User: The target is profilin from a malvid plant: MLIAFLFHLFQFKADEITGIMNDFNEPGTLAPTGLYLGGTKYMVIQGEPGAVIRGKKGPGGVTVKKTSMALIIGIYDEPMTPGQCNMIVERLGDYLMEQGL
The starting antibody Fv is: VH: QVQLQESGPGLVKPSQTLSLSCTVSGGSISGPYDVWSWIRQYPGKGLEWIGYILYSGKTDYNPSLKSRITISQHTSENQFSLKLNSVTVADTAVYYCARGNSTAEKYSWQEIWGQGTMVTVSS VL: QSVLTQPPSASGSPGQSVTISCTGTSSDIRDDDYVSWYQHHPGKAPKLIISEFDERPSGVPDRFSGSKSGNTASLTVSGLQAEDEAEYYCSSLAKDIPLVFGGGTKLTVL

The two are predicted to dock like this:
Amino acid sequence: MLIAFLFHLFQFKADEITGIMNDFNEPGTLAPTGLYLGGTKYMVIQGEPGAVIRGKKGPGGVTVKKTSMALIIGIYDEPMTPGQCNMIVERLGDYLMEQGL
Amino acid sequence: QVQLQESGPGLVKPSQTLSLSCTVSGGSISGPYDVWSWIRQYPGKGLEWIGYILYSGKTDYNPSLKSRITISQHTSENQFSLKLNSVTVADTAVYYCARGNSTAEKYSWQEIWGQGTMVTVSS
Amino acid sequence: QSVLTQPPSASGSPGQSVTISCTGTSSDIRDDDYVSWYQHHPGKAPKLIISEFDERPSGVPDRFSGSKSGNTASLTVSGLQAEDEAEYYCSSLAKDIPLVFGGGTKLTVL
């Protein structure tokens, strides 16, 4: 099950989601090519192998948290900071995992 | 203070295999967010990307060279290597190894380079 | 194999400013939001001087600056000094080729 929180309409492509899942299974596979969501490219920055993927585009970016049953995707831009997005997405992910999800 | 150093023969005969190693010091080849690359510069030309290897052993190669390239990791020696088969004079170049790296805050394209090693392909 | 277009040469006098352009030639490369710049003195390793269009690594003088307009990235070298005479390459993260270099620009300090 995919969960997305967006201020804009996004249409995630199947190959983009496959790329994300491949990086969760084999950390670092997105680093040389970038992370794509809705056709937007983010440069991959250091995440948490197997648990969190983080991407950056200028002052904005993305946090992807994997749970047992879902991907939680937060996309931010100014005035939200990377740390604020990480906190929201990762805390929600931790809560879902505590619930067995 | 990560440093990279290329090593290998400076002269290779046509049709032979060019073999180069890149030794990494002051850091580990095993990090999942590093991209380990080979790049070359033919005399009078610009830089040409050859390929990369990740800590997992996954590689990707420049399509123009793909059929002749093998990039391998040698984790116990903290090295990665390039083999280029069936060389010709057109493979005469300075060969560089390089690292692309990231932190939790930013990504740096090929931020650290070796000094380069000249390889001449000649009879 | 390069999909990034740079002028082959540029020049300026000491103390002046010079701008070197880098334009993408395909939609995947033109739409890439990140370009890096390398300075290459013959006989030495290339040196990363700009990342992410406008970020200077530690130790790079602030007279080097980067910017972007549309599908074109620019490197500006202000207050030109003799040691700035070098080849300059842009590069990007391309979808099909992970690291693409421009053809290079030879900067001459007059």
Where do they meet?

Model: The heavy chain covers the target's P27, P32 and I45–P49 stretch, while the light chain meets K41, M43 and K57. Numbering runs sequentially along each chain, without an antibody scheme. All structures and effects here are computed predictions, and real binding may differ.

User: What do heavy-chain V35I and L54W do?

Model: This mutant is predicted to bind worse. Both original residues rest against target P32, and the larger pair yields no reliable pose, possibly through crowding.

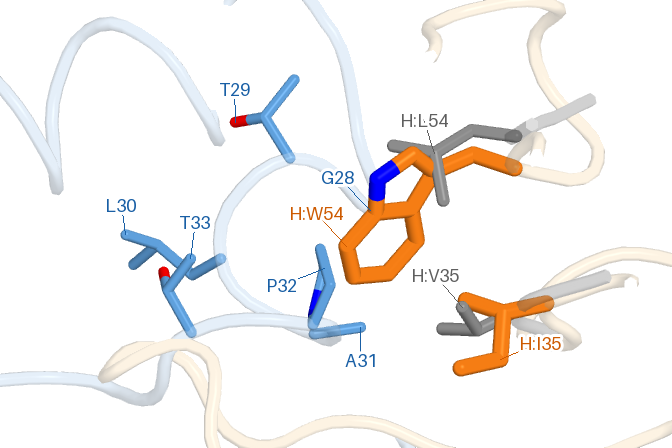
Heavy-chain V35I and L54W overlaid on the earlier pose near target P32, with old side chains gray, new ones orange and target residues blue. These views use one predicted model apiece and draw its polar contacts as dashes; the discussion ignores those that don't recur across predictions.

User: And light-chain D32E?

Model: It is predicted to be tolerated, with no clear gain. The longer acid turns a glancing contact with target K41 into a salt bridge, but the starting design remains the incumbent.

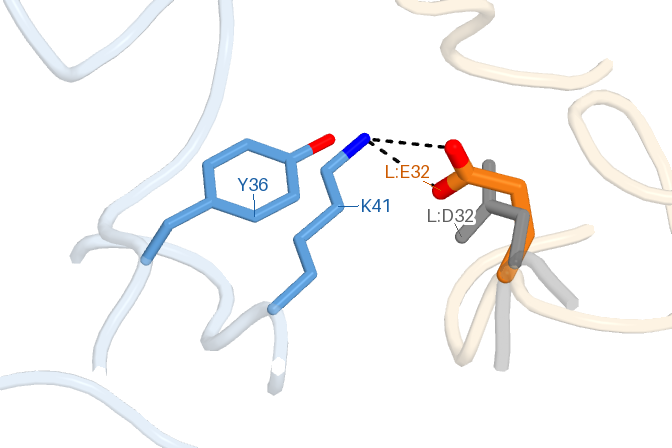
Light-chain D32E with target Y36 and K41.

User: What about heavy-chain Y55L, T103W and E105D?

Model: The modelled interaction gets weaker. T103 has a backbone hydrogen bond with target Q46, while the other two only graze the target. The mutant's placement is uncertain, leaving the cause open.

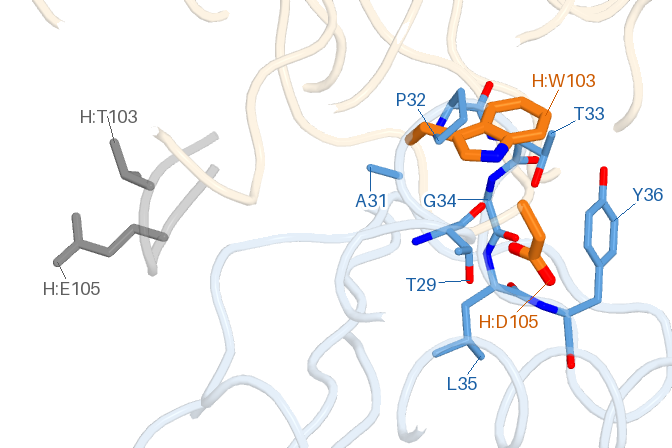
Heavy-chain T103W and E105D overlaid on the earlier pose near target P32–Y36.

User: Heavy-chain P32Y with light-chain Y34F and L93F?

Model: This mutant comes out ahead in the prediction and becomes the incumbent. Heavy-chain Y32 keeps target P27 and adds P49. Light-chain F34 gives up a hydrogen bond to target K56 but adds K41 and Y42, while F93 lies against K41 and M43. Rings plausibly suit these prolines, methionine and lysine stems, though no edit earns individual credit.

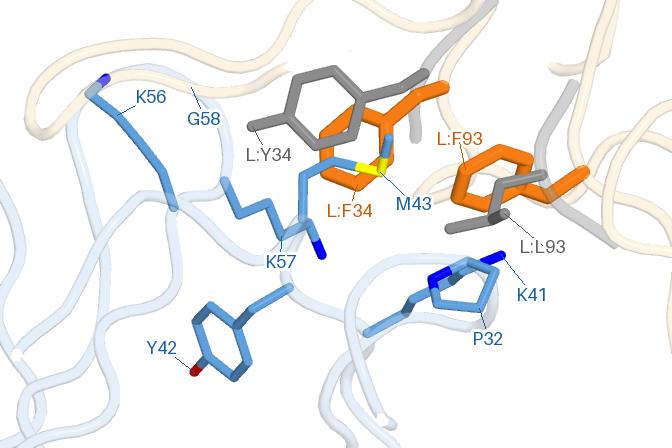
Light-chain Y34F and L93F with target K41, M43 and K57.

User: How does heavy-chain Y52R fare?

Model: It is predicted to bind much worse. Y52 sits against target P32, and with arginine no dependable pose emerges. An aromatic face probably suits proline better than a flexible, charged chain.

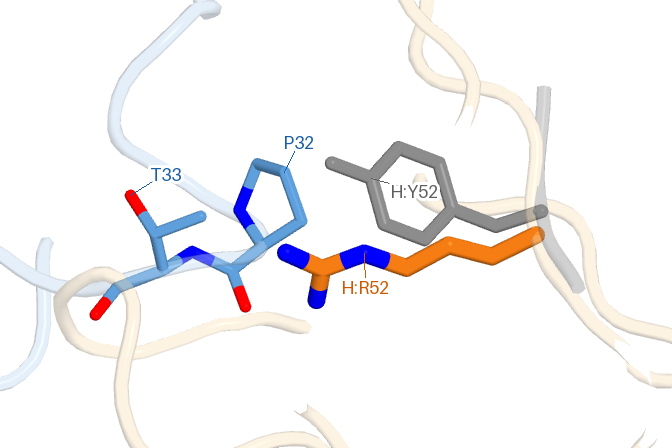
Heavy-chain Y52R overlaid on the earlier pose near target P32 and T33.

User: Heavy-chain Y32E and L54Y with light-chain F93V?

Model: The combination is predicted to be severely damaging. It alters contacts with target P27, P49, P32, K41 and M43 at once, and the pose becomes uncertain. Losing two rings may matter.

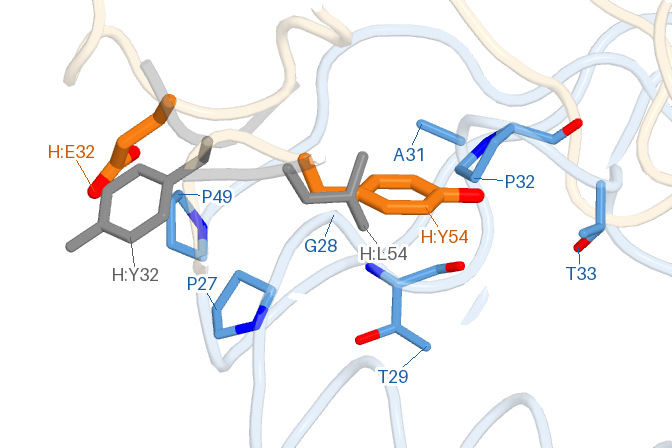
Heavy-chain Y32E and L54Y overlaid on the earlier pose near target P27, P32 and P49.

User: Heavy-chain Y52V and K106E?

Model: The modelled interaction gets far weaker, with no trustworthy pose. K106 only brushes target I45, so losing the Y52 ring on target P32 again is the likelier cause, though the charge reversal could contribute.

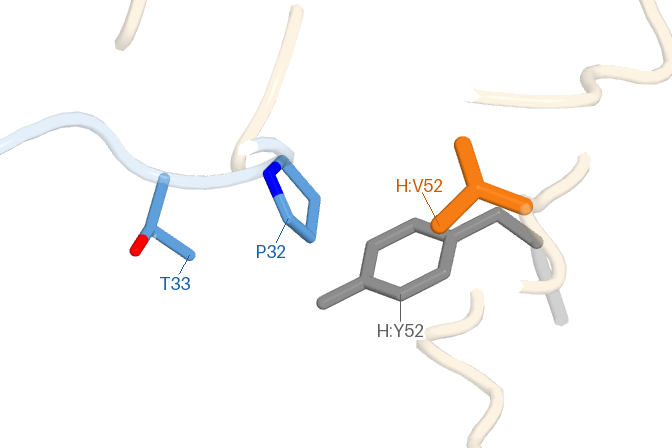
Heavy-chain Y52V with target P32 and T33.

User: Heavy-chain Y33H with light-chain D32S?

Model: These come out behind in the prediction. Y33 spans target G28, Q46, G47 and P49, whereas the smaller histidine keeps only Q46. Serine also gives up the aspartate's faint contacts around target K41.

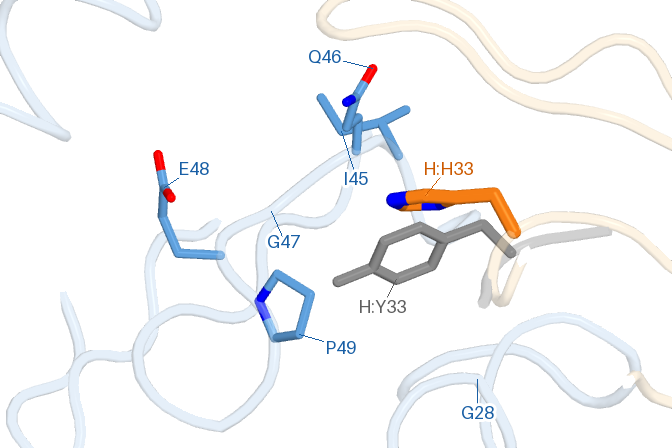
Heavy-chain Y33H with target G28, Q46, G47 and P49.

User: What does light-chain D32E do in the present incumbent?

Model: Here it is predicted to be advantageous, and it carries forward. E32 has no stable target contact, so its own contacts do not explain the gain. Elsewhere, light-chain E52 gains a salt bridge with target K56, and heavy-chain Y55 settles against P27. An edit's effect can depend on its background.

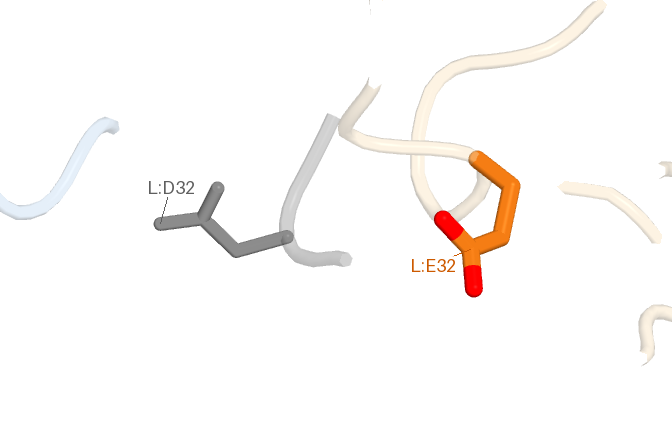
Light-chain D32E, with the old binder overlaid on the new pose and no target residue close enough to draw.

User: Heavy-chain Y32M and L54D with light-chain F93W?

Model: Predicted binding is much worse, and no pose is reliable. The original residues all make nonpolar contacts. Putting an acid beside target P32 may be costly, but the edits cannot be separated.

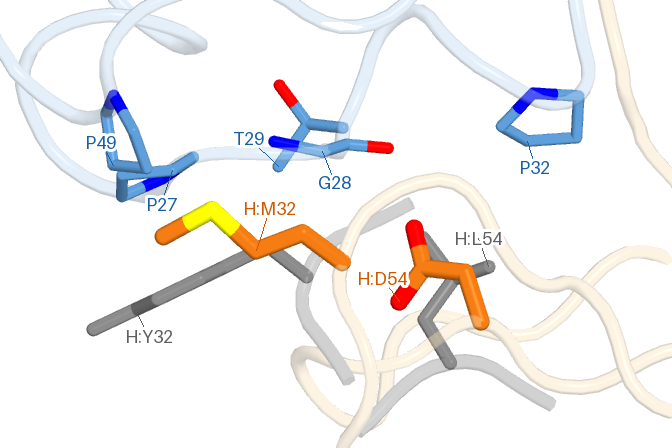
Heavy-chain Y32M and L54D overlaid on the earlier pose near target P27, P32 and P49.

User: Heavy-chain Y55L with light-chain F93D and P98V?

Model: The mutant falls behind in the prediction. D93 forms a salt bridge with target K41 but abandons M43. L55 loses the tyrosine's packing and hydrogen bond at target P27, and V98 loses a faint touch on P32. The new charge pair apparently cannot compensate.

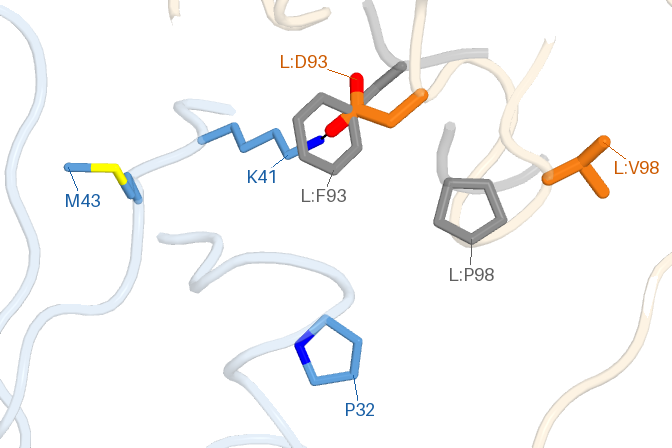
Light-chain F93D and P98V with target P32, K41 and M43.

User: Heavy-chain Y32M and Y33F with light-chain F34Y?

Model: Together they are predicted to be very damaging. M32 keeps target P49 but loses P27. F33, lacking the hydroxyl, loses target V44 and G47, including a backbone hydrogen bond. Light-chain Y34 keeps its packing and adds a hydrogen bond to target K41, so suspicion falls on the heavy-chain edits.

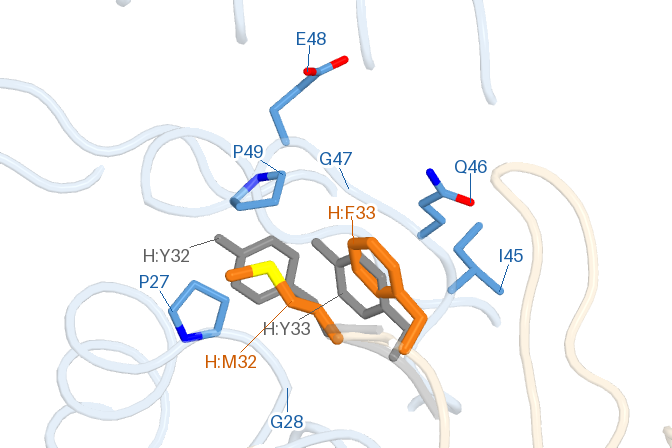
Heavy-chain Y33F and Y32M with target P27, G47 and P49.

User: Heavy-chain Y32A and L54G?

Model: This pair is predicted to bind worse. The shortened residues no longer reach target P27, P49 or P32. New heavy-chain CDR-H3 contacts with target R54, P82 and N86 seem insufficient to replace them.

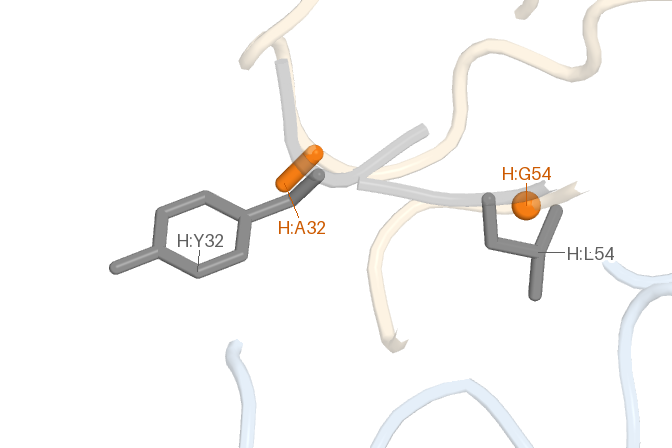
Heavy-chain Y32A and L54G, with the old binder overlaid on the new pose and no target residue close enough to draw.

User: Heavy-chain Y55L with light-chain D31T and F93R?

Model: The modelled interaction weakens sharply, and the pose is uncertain. D31 has no lasting contact to lose, but the rings on target P27 and M43 disappear, and arginine might repel target K41.

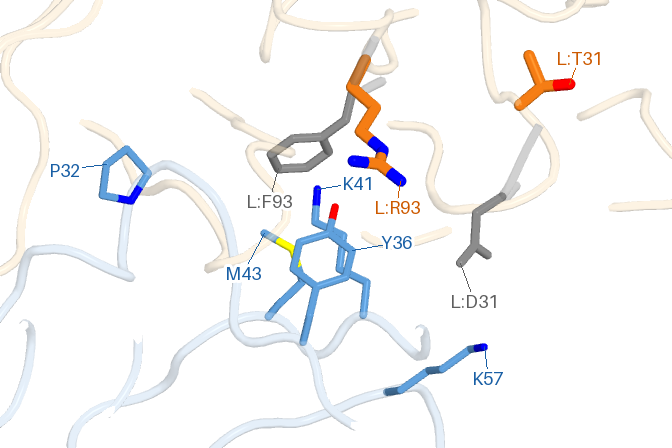
Light-chain F93R and D31T overlaid on the earlier pose near target K41, M43 and K57.

User: Heavy-chain G100R with light-chain R30G?

Model: The mutant is predicted to bind better and becomes the incumbent. Arginine reaches target A31, hydrogen bonding to its backbone where glycine makes no contact. Heavy-chain Y107 shifts from target M43 to I45, R54 and K56. Light-chain position 30 stays off the target, though an indirect contribution is possible.

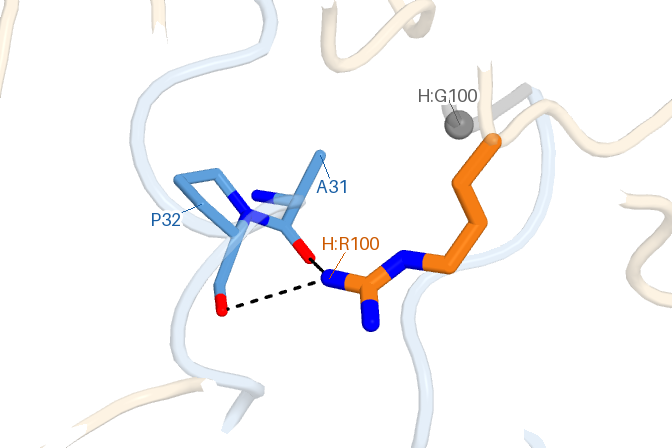
Heavy-chain G100R with target A31 and P32.

User: Heavy-chain N101G with light-chain P98Y?

Model: The modelled interaction gets stronger, so both edits are kept. Y98 packs against target P32, which the proline only skims. Heavy-chain position 101 has no stable contact either way, though glycine may let the loop adjust. Heavy-chain Y33 also gains a hydrogen bond to target D23.

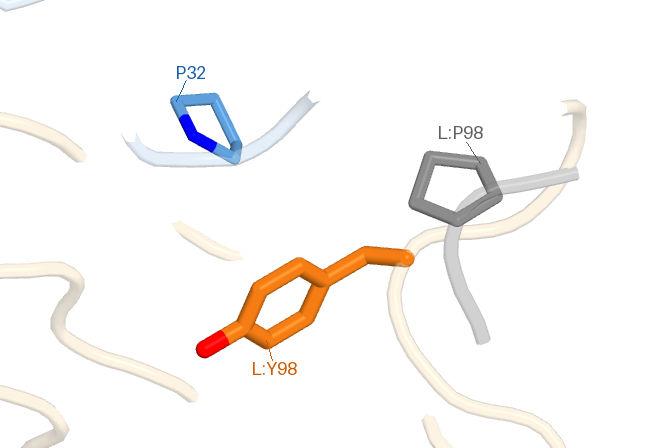
Light-chain P98Y with target P32.

User: Light-chain E52W?

Model: It is predicted to be damaging. Tryptophan reaches target K41, M43 and K57 but forfeits a hydrogen bond to the G58 backbone. Light-chain E32 also loses its hold on target T40 and K57, forming a salt bridge with K41 instead. Added bulk may disturb this polar network.

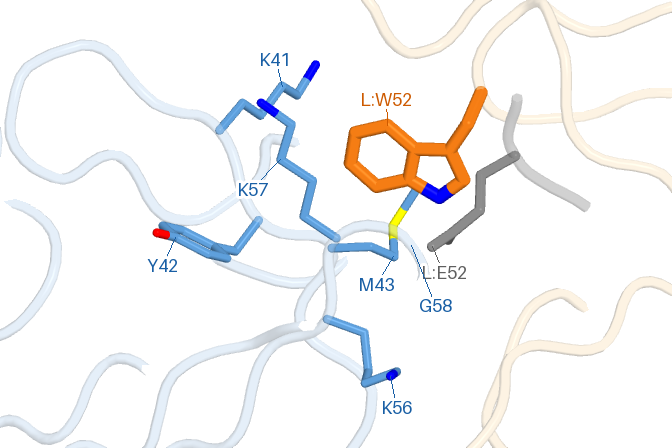
Light-chain E52W with target K41, M43, K57 and G58.

User: Which design is best overall?

Model: The incumbent, predicted to bind far better than the start, carries heavy-chain P32Y, G100R and N101G with light-chain R30G, D32E, Y34F, L93F and P98Y: VH: QVQLQESGPGLVKPSQTLSLSCTVSGGSISGYYDVWSWIRQYPGKGLEWIGYILYSGKTDYNPSLKSRITISQHTSENQFSLKLNSVTVADTAVYYCARRGSTAEKYSWQEIWGQGTMVTVSS VL: QSVLTQPPSASGSPGQSVTISCTGTSSDIGDEDFVSWYQHHPGKAPKLIISEFDERPSGVPDRFSGSKSGNTASLTVSGLQAEDEAEYYCSSFAKDIYLVFGGGTKLTVL

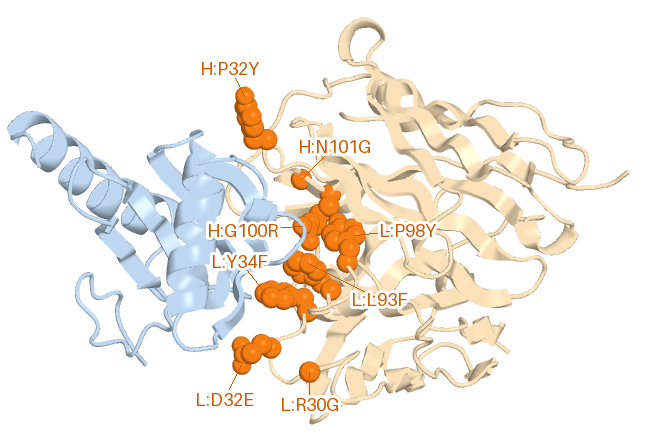
The final complex, with the target pale blue, the binder pale orange and changed side chains as orange spheres.

User: What does this target want from a binder?

Model: The predictions favor nonpolar cover for its prolines. Target P32 is surrounded by heavy-chain V35, Y52 and L54 and light-chain F93 and Y98, while heavy-chain Y32 bridges P27 and P49. Tyrosine at heavy-chain 33 combines broad packing with a hydrogen bond to target D23, and heavy-chain R100 reaches the A31 backbone.

Around target K41 and M43, they favor phenylalanines at light-chain 34 and 93, flanked by acids: light-chain D33 pairs with target K41, E32 with K57, and E52 hydrogen bonds to G58.

They disfavor replacing heavy-chain Y52 or putting tryptophan at light-chain 52. With less certainty, since those edits come in groups, they argue against removing the tyrosines at heavy-chain 32, 33 and 55, resizing heavy-chain L54, or trading light-chain F93 for a charged residue.